# A nanobody on the surface of GlmU

The nanobody covers a patch of the bifunctional protein GlmU where loops rich in leucine and proline run between helices. The surface is largely nonpolar, with some exposed backbone and acidic side chains. All structures here are computed, and each statement about binding is a prediction from a modeled interface, not a measurement.

Target sequence: MQAIILAGGKGRRLLPYTTVLPKPLMPIGDYSILEVILRQLKHYGFGRVTISTGYLHELIHAYLNSNKSLGLELSYSHEDSPLGTIGPLRLLEKLDDTFLVMNGDILTDINYRNLIESHKKKKAVATVATYQRDVNIDFGVLEKGADQKIVAFKEKPTFHFDVSMGVYVFSKKILDYVPDGEPFGFDQLMYTLTGEKAAVYSYPHTGYWLDIGRPDDYARSIEEFERYKDRFLP

Starting nanobody: EVQLVESGGGLVQTGGSLRLSCTASGSISSFNLIGWYRQVPGTQYELVAGILLHVLTKYEDSVKGRFTISRDNAKNTLYLQMNSLKPEDTGMYYCAGYIAKSLSDSWGQGTQVTVSS

Predicted starting complex, target first:
């Protein structure tokens, strides 16, 4: 199985004066988040992994060269200018008919094999792993009808949204929609695919998903990783 | 809480050398990131040299080839060998590190390096 890890975003300040680390190299436990992802992919039977790099690519190369014990066939794709979330896929020469794409800065316990199998079973063009995000409003929320009449009241309601986890499975034919040499993001791909009524499905995940680039999520990921290490590194 | 104590600063002439030491009160291998930072008066802190994720060494461009970071885990000590010093290297040098498991950083009190013309 083939996976592409998107590691091209700009670095984040993790500590005072640590703006030099790309997000995939943010530490978690005794590892980087990128190493956690790679160990997960190996566990689920991925043999070929491409790291799509941009900003600070030298650090990512040096890190992975220092850590060759993973037993994965690693390759690199570098963009000289930002091509967006999906654009870098046009730089790759040996894409399988079905492949995983994911952001390099997430902590999850998703079963990547089941995700691939779901995509194939549905004969999907694209499958998006989704997670429910809750939004709390810490006030009374009023619903208004015509003429400003108040018709409902909810005290401190919670709203639920299905959001993209940054973990995808694509069929190779999505490349027919991706322009050469231009920035092309996940939003543009989704707009195009849904507008053409292509076979795009969600894969709901109810376990853990934390975006390491968000300060609150990162703090929580440190605690969750140490407490449930075997879930993240089976 | 791991404490860091620097030593080895001082006054040196242009072209000279200094070796800074940073001793940890606990295991220095507990740090996911550890390195040397400097502050030139009127500026913010900048990373001079660091050991990142236990395996990477990173240097500020202006010190590459002149400075060497190393550590001795048995002695819980981090070193910065500074060669071919320039007046621009003058500043307060801090040993600092980050421990992800506790979401905490540690900073030493600093050691002054002064490079005279």
């Amino acid at each position: 199985m083939q996976a592409i890890i998107l590691a091209g975003g700009k670095g984040r300040r993790l500590l005072p004066y640590t703006t030099v680390l790309p997000k995939p190299l943010m530490p978690i436990g005794d590892y980087s988040i990128l190493e956690v992802i790679l160990r997960q992919l190996k566990h689920y039977g991925f043999g070929r992994v491409t790291i799509s790099t941009g900003y600070l690519h030298e650090l990512i190369h040096a890190y992975l060269n220092s850590n060759k014990s993973l037993g994965l066939e690693l390759s690199y794709s570098h963009e000289d200018s930002p091509l967006g979330t999906i654009g870098p896929l046009r730089l790759l020469e040996k894409l399988d008919d079905t492949f995983l794409v994911m952001n390099g800065d997430i902590l999850t316990d998703i079963n990547y094999r089941n995700l691939i199998e779901s995509h194939k079973k549905k004969k999907a063009v694209a499958t998006v792993a989704t997670y429910q995000r809750d939004v709390n409003i810490d006030f009374g929320v009023l619903e208004k009808g015509a003429d400003q009449k108040i018709v409902a009241f909810k005290e401190k309601p919670t709203f639920h949204f299905d959001v993209s986890m940054g973990v995808y499975v694509f069929s190779k034919k999505i490349l027919d929609y991706v322009p050469d040499g231009e920035p092309f993001g996940f939003d543009q791909l989704m707009y195009t695919l849904t507008g053409e009524k292509a076979a795009v499905y969600s894969y709901p995940h109810t376990g853990y998903w934390l975006d390491i680039g968000r300060p609150d999520d990162y703090a929580r990921s440190i605690e969750e990783f140490e407490r449930y290490k075997d879930r993240f590194l089976p | 809480e791991v404490q860091l104590v620097e030593s080895g600063g001082g006054l040196v002439q242009t072209g000279g050398s200094l070796r800074l030491s940073c001793t940890a009160s606990g295991s220095i291998s507990s740090f996911n990131l550890i390195g040397w930072y400097r502050q030139v008066p009127g500026t913010q802190y900048e990373l001079v040299a660091g050991i990142l994720l236990h395996v990477l060494t990173k240097y500020e461009d202006s010190v590459k080839g002149r400075f060497t970071i190393s550590r001795d885990n048995a002695k819980n000590t981090l070193y910065l060998q500074m060669n071919s010093l320039k007046p621009e290297d003058t500043g307060m040098y801090y040993c600092a590190g980050y421990i992800a498991k506790s979401l905490s950083d540690s900073w030493g009190q600093g050691t002054q390096v002064t490079v005279s013309s």

Numbering runs sequentially along each chain, without antibody-specific conventions. Every substitution is in the binder, and each design is built on and compared with the baseline, the best design so far.

## The flanks of CDR2 and CDR3

K58L, in CDR2, leaves predicted binding about the same. The lysine only grazes target V20 and L59, whereas leucine rests against L59. Neighboring contacts are both gained and lost, perhaps cancelling out, and the starting design remains the baseline.

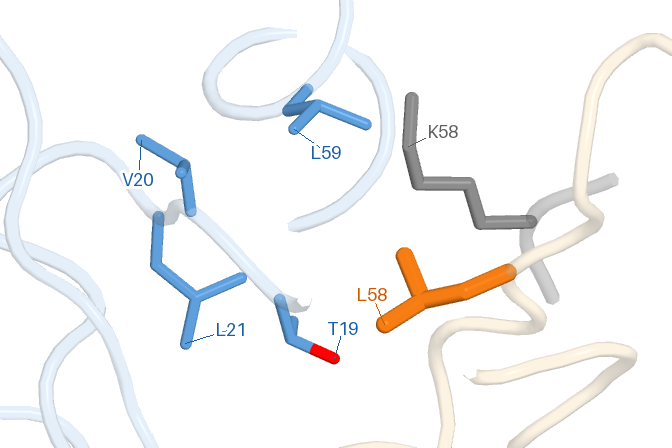
K58L near target V20, L21 and L59, with the old side chain gray, the new one orange and target residues blue. These views use one predicted model apiece and draw its polar contacts as dashes; only those that persist from model to model count as bonds in the text.

L103G, in CDR3, gives a predicted gain. The leucine lies against target Y218 and A219; glycine gives up those contacts and just brushes I222, while binder A100 picks up target I28. A smaller, more flexible residue may let the loop settle better. This design becomes the baseline.

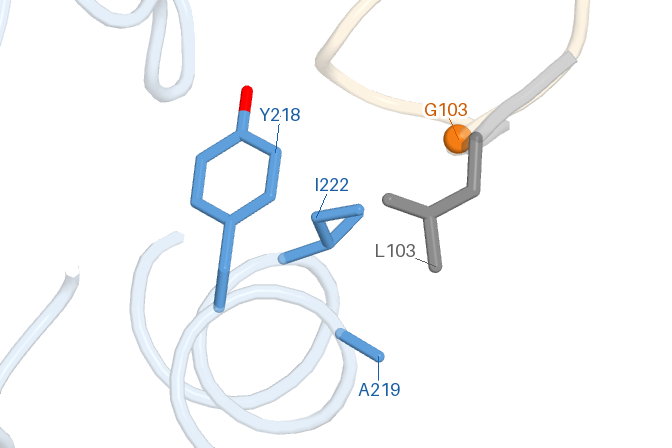
L103G beside target Y218, A219 and I222.

## CDR3 and the central target loop

Together, Y98I and A100M are predicted to weaken binding greatly. In the baseline, both CDR3 residues contact target P27, and A100 also meets I28. The variant cannot be placed reliably. Losing a flat ring against proline or crowding the alanine's space could be responsible, and the pair is dropped.

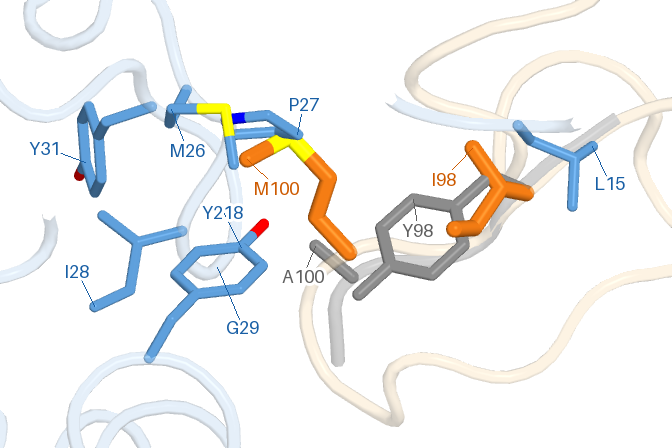
Y98I and A100M laid onto the earlier pose, around target P27, I28 and G29.

G97A is predicted to impair binding. This CDR3 glycine lightly touches target L15, and alanine makes no consistent contact. So small a difference explains little, though the loop may need glycine's backbone freedom. Glycine stays.

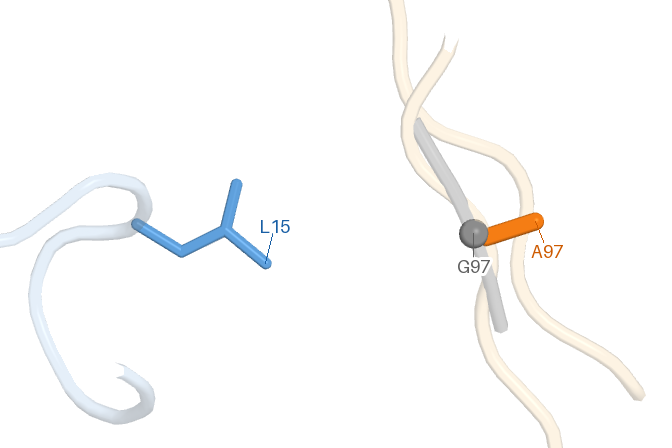
G97A near target L15.

## Contacts with the target's helices

Combining L56W with K101E brings a large predicted loss. Binder L56, in CDR2, sits on target A62 and Y63, while K101, in CDR3, touches G29 and E226 and forms a salt bridge with D30. The variant has no dependable modeled position. Glutamate would face like charges and tryptophan may be too bulky, but their effects cannot be separated. Neither is kept.

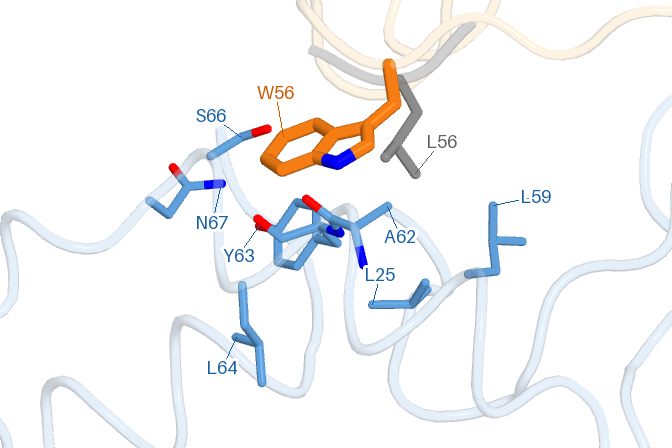
L56W laid onto the earlier pose, near target A62, Y63 and S66.

K58M, G103L and D105E together produce no clear predicted change. Methionine replaces a faint contact with target V20 by nonpolar contacts with L21 and L59. The restored leucine returns to target Y218 and A219, as binder A100 loses I28. In CDR3, position 105 shifts from target L15 to P16. Since L103G helped alone, its reversal may mask a benefit from the other substitutions. The baseline stands.

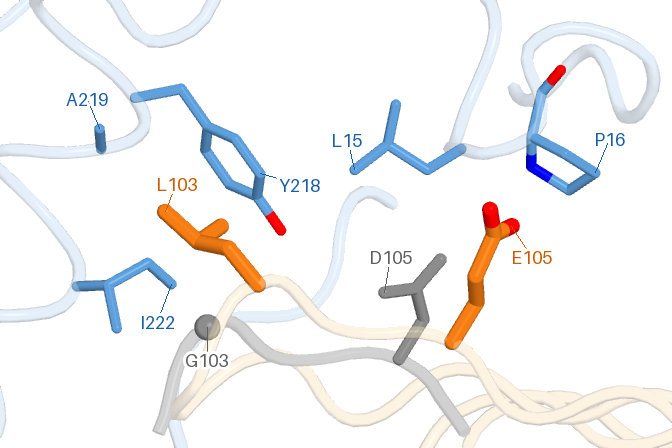
G103L and D105E with target L15, P16, Y218 and A219.

## Around target P27 and D30

N32D, in CDR1, is predicted to impair binding severely. The asparagine contacts target P27 and hydrogen bonds to the G29 backbone; with aspartate, the model finds no trustworthy placement. The side chains are similar in size, so a negative charge close to target D30 is a plausible cause. The substitution is discarded.

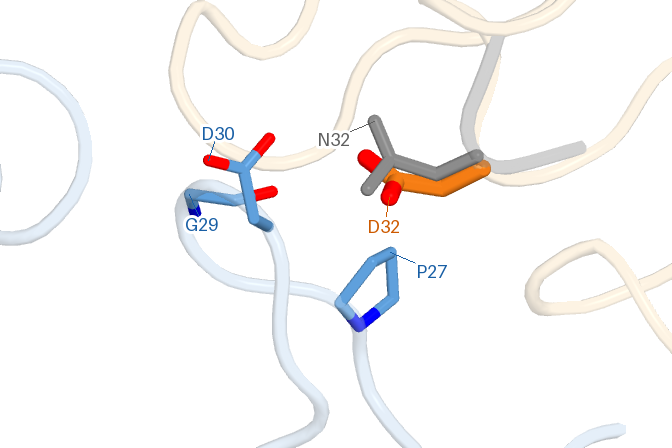
N32D laid onto the earlier pose, beside target P27, G29 and D30.

A large predicted loss follows K101P with S102E, and the binder's position becomes uncertain. Proline cannot supply the lysine's salt bridge to target D30 and restricts the CDR3 backbone. Glutamate adds negative charge where serine only skims target I222. Either could contribute, and neither is carried forward.

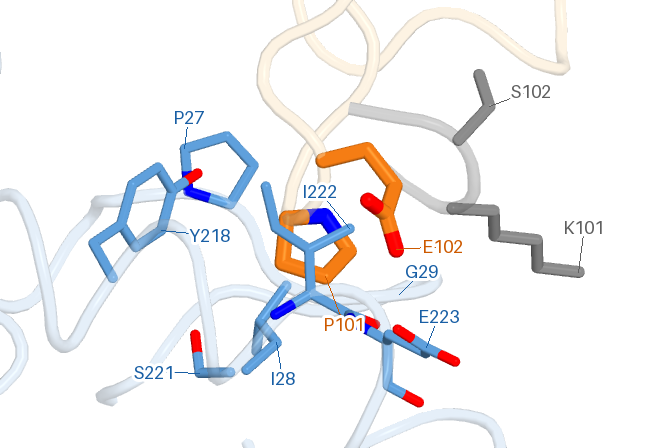
K101P and S102E laid onto the earlier pose, near target G29, Y218 and I222.

Y98W is predicted to weaken binding. Tyrosine rests on target P27, and tryptophan keeps that contact while also reaching L15, Y218 and I222. The wider reach does not explain the loss, although the larger ring might disturb how CDR3 sits. Tyrosine is retained.

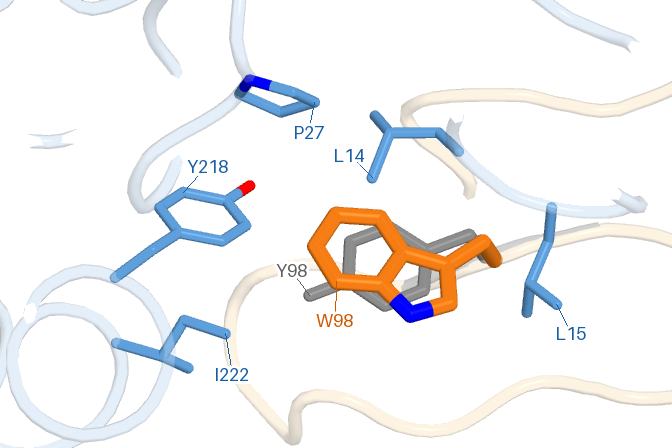
Y98W among target L15, P27, Y218 and I222.

Pairing N32S with S102N is predicted to strengthen binding. Serine keeps the contact with target P27 but loses the hydrogen bond to G29, so that bond appears dispensable. Position 102 still only brushes target I222, and binder L53 gains a contact with target S32. These changes offer no clear explanation, and neither substitution can take sole credit. Both enter the baseline.

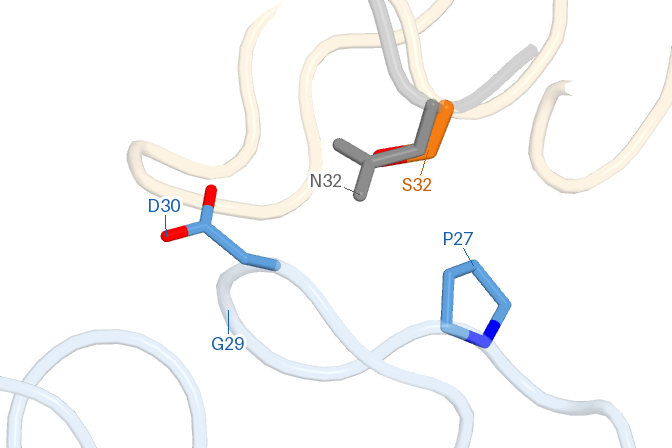
N32S beside target P27, G29 and D30.

S32R plus A100W yields a large predicted loss. Both original side chains are small and lie against target P27, and the variant has no reliable placement. Although arginine could in principle pair with target D30, the added bulk at one or both positions probably prevents a close approach. The baseline is unchanged.

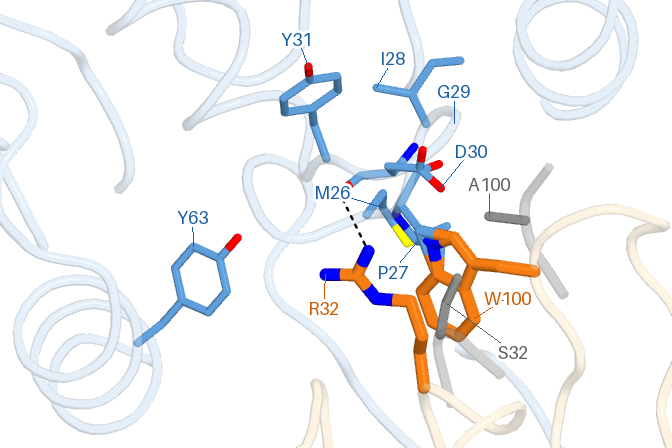
S32R and A100W around target P27, G29 and D30.

## CDR2 and its partners in CDR3

H54N, K58M and D105E are together predicted to improve binding. Position 54, in CDR2, has no lasting target contact before or after. Methionine trades the lysine's hydrogen bond to the target V20 backbone for contacts with L21 and L59, which suit a flexible nonpolar chain. Glutamate lies more fully against target L15 than aspartate does. This agrees with the earlier suggestion of a masked benefit, though no substitution is isolated. All three join the baseline.

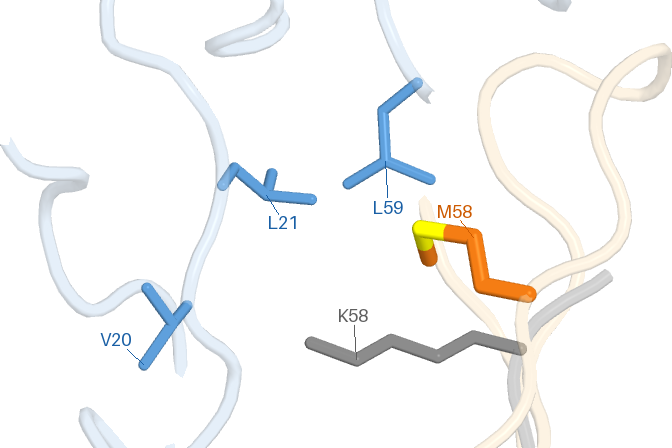
K58M with target V20, L21 and L59.

L56T with K101L is predicted to weaken binding sharply, leaving the complex without a credible arrangement. Threonine offers less nonpolar surface where leucine meets target A62, and leucine at 101 cannot form the salt bridge to target D30. Every replacement of K101 removes its positive charge, but each comes with another substitution, so the bridge's importance remains an inference. The pair is set aside.

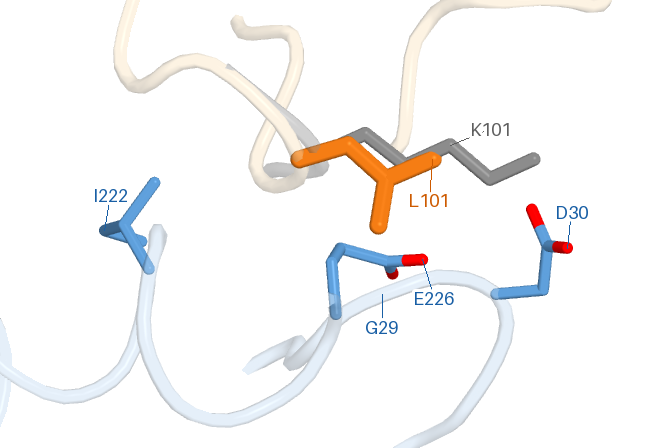
K101L laid onto the earlier pose, near target G29, D30 and E226.

L53M, in CDR2, results in a predicted loss. Leucine nestles among target P27, Y31, S32 and Y63. Methionine exchanges the contact with target S32 for one with D30, and binder Y37 loses target P16. The branched leucine may fit this site better, and it stays.

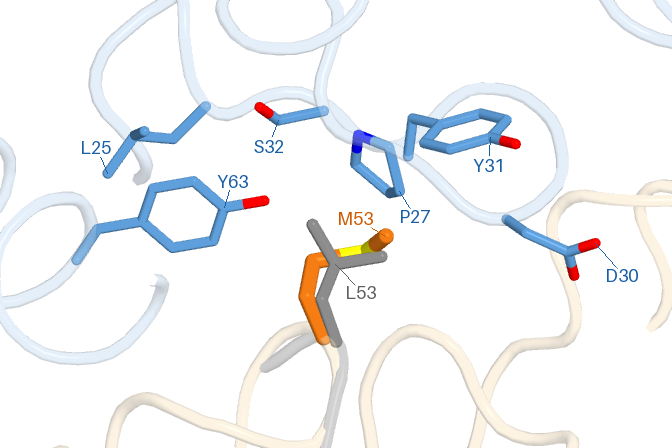
L53M among target P27, D30, Y31, S32 and Y63.

## The whole interface

The best design carries N32S, H54N, K58M, S102N, L103G and D105E. It shows a large predicted gain over the start, with moderate confidence in the modeled interface.

Final nanobody: EVQLVESGGGLVQTGGSLRLSCTASGSISSFSLIGWYRQVPGTQYELVAGILLNVLTMYEDSVKGRFTISRDNAKNTLYLQMNSLKPEDTGMYYCAGYIAKNGSESWGQGTQVTVSS

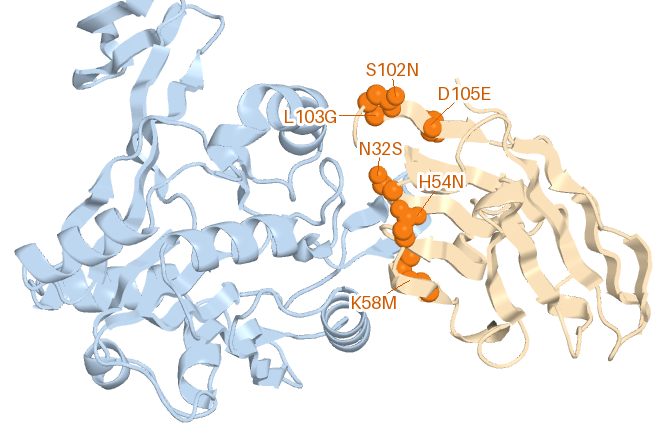
The final complex, with the target pale blue, the binder pale orange and side chains that differ from the start as orange spheres.

The predictions favor a close fit around target P27: a small, neutral residue at binder position 32, leucine at 53, tyrosine at 98 and probably alanine at 100. They also support keeping K101 opposite target D30 and L56 against target A62, although these positions are only changed in combinations.

On the flanks, the favored design places M58 against target L21 and L59, E105 against target L15, and glycine at 97 and 103. Framework residues Y37, Y45 and W107, never varied, hold the target stretch from L15 to T19. The predictions argue against negative charge near target D30, larger side chains crowding P27, and adding bulk simply to reach more of the surface.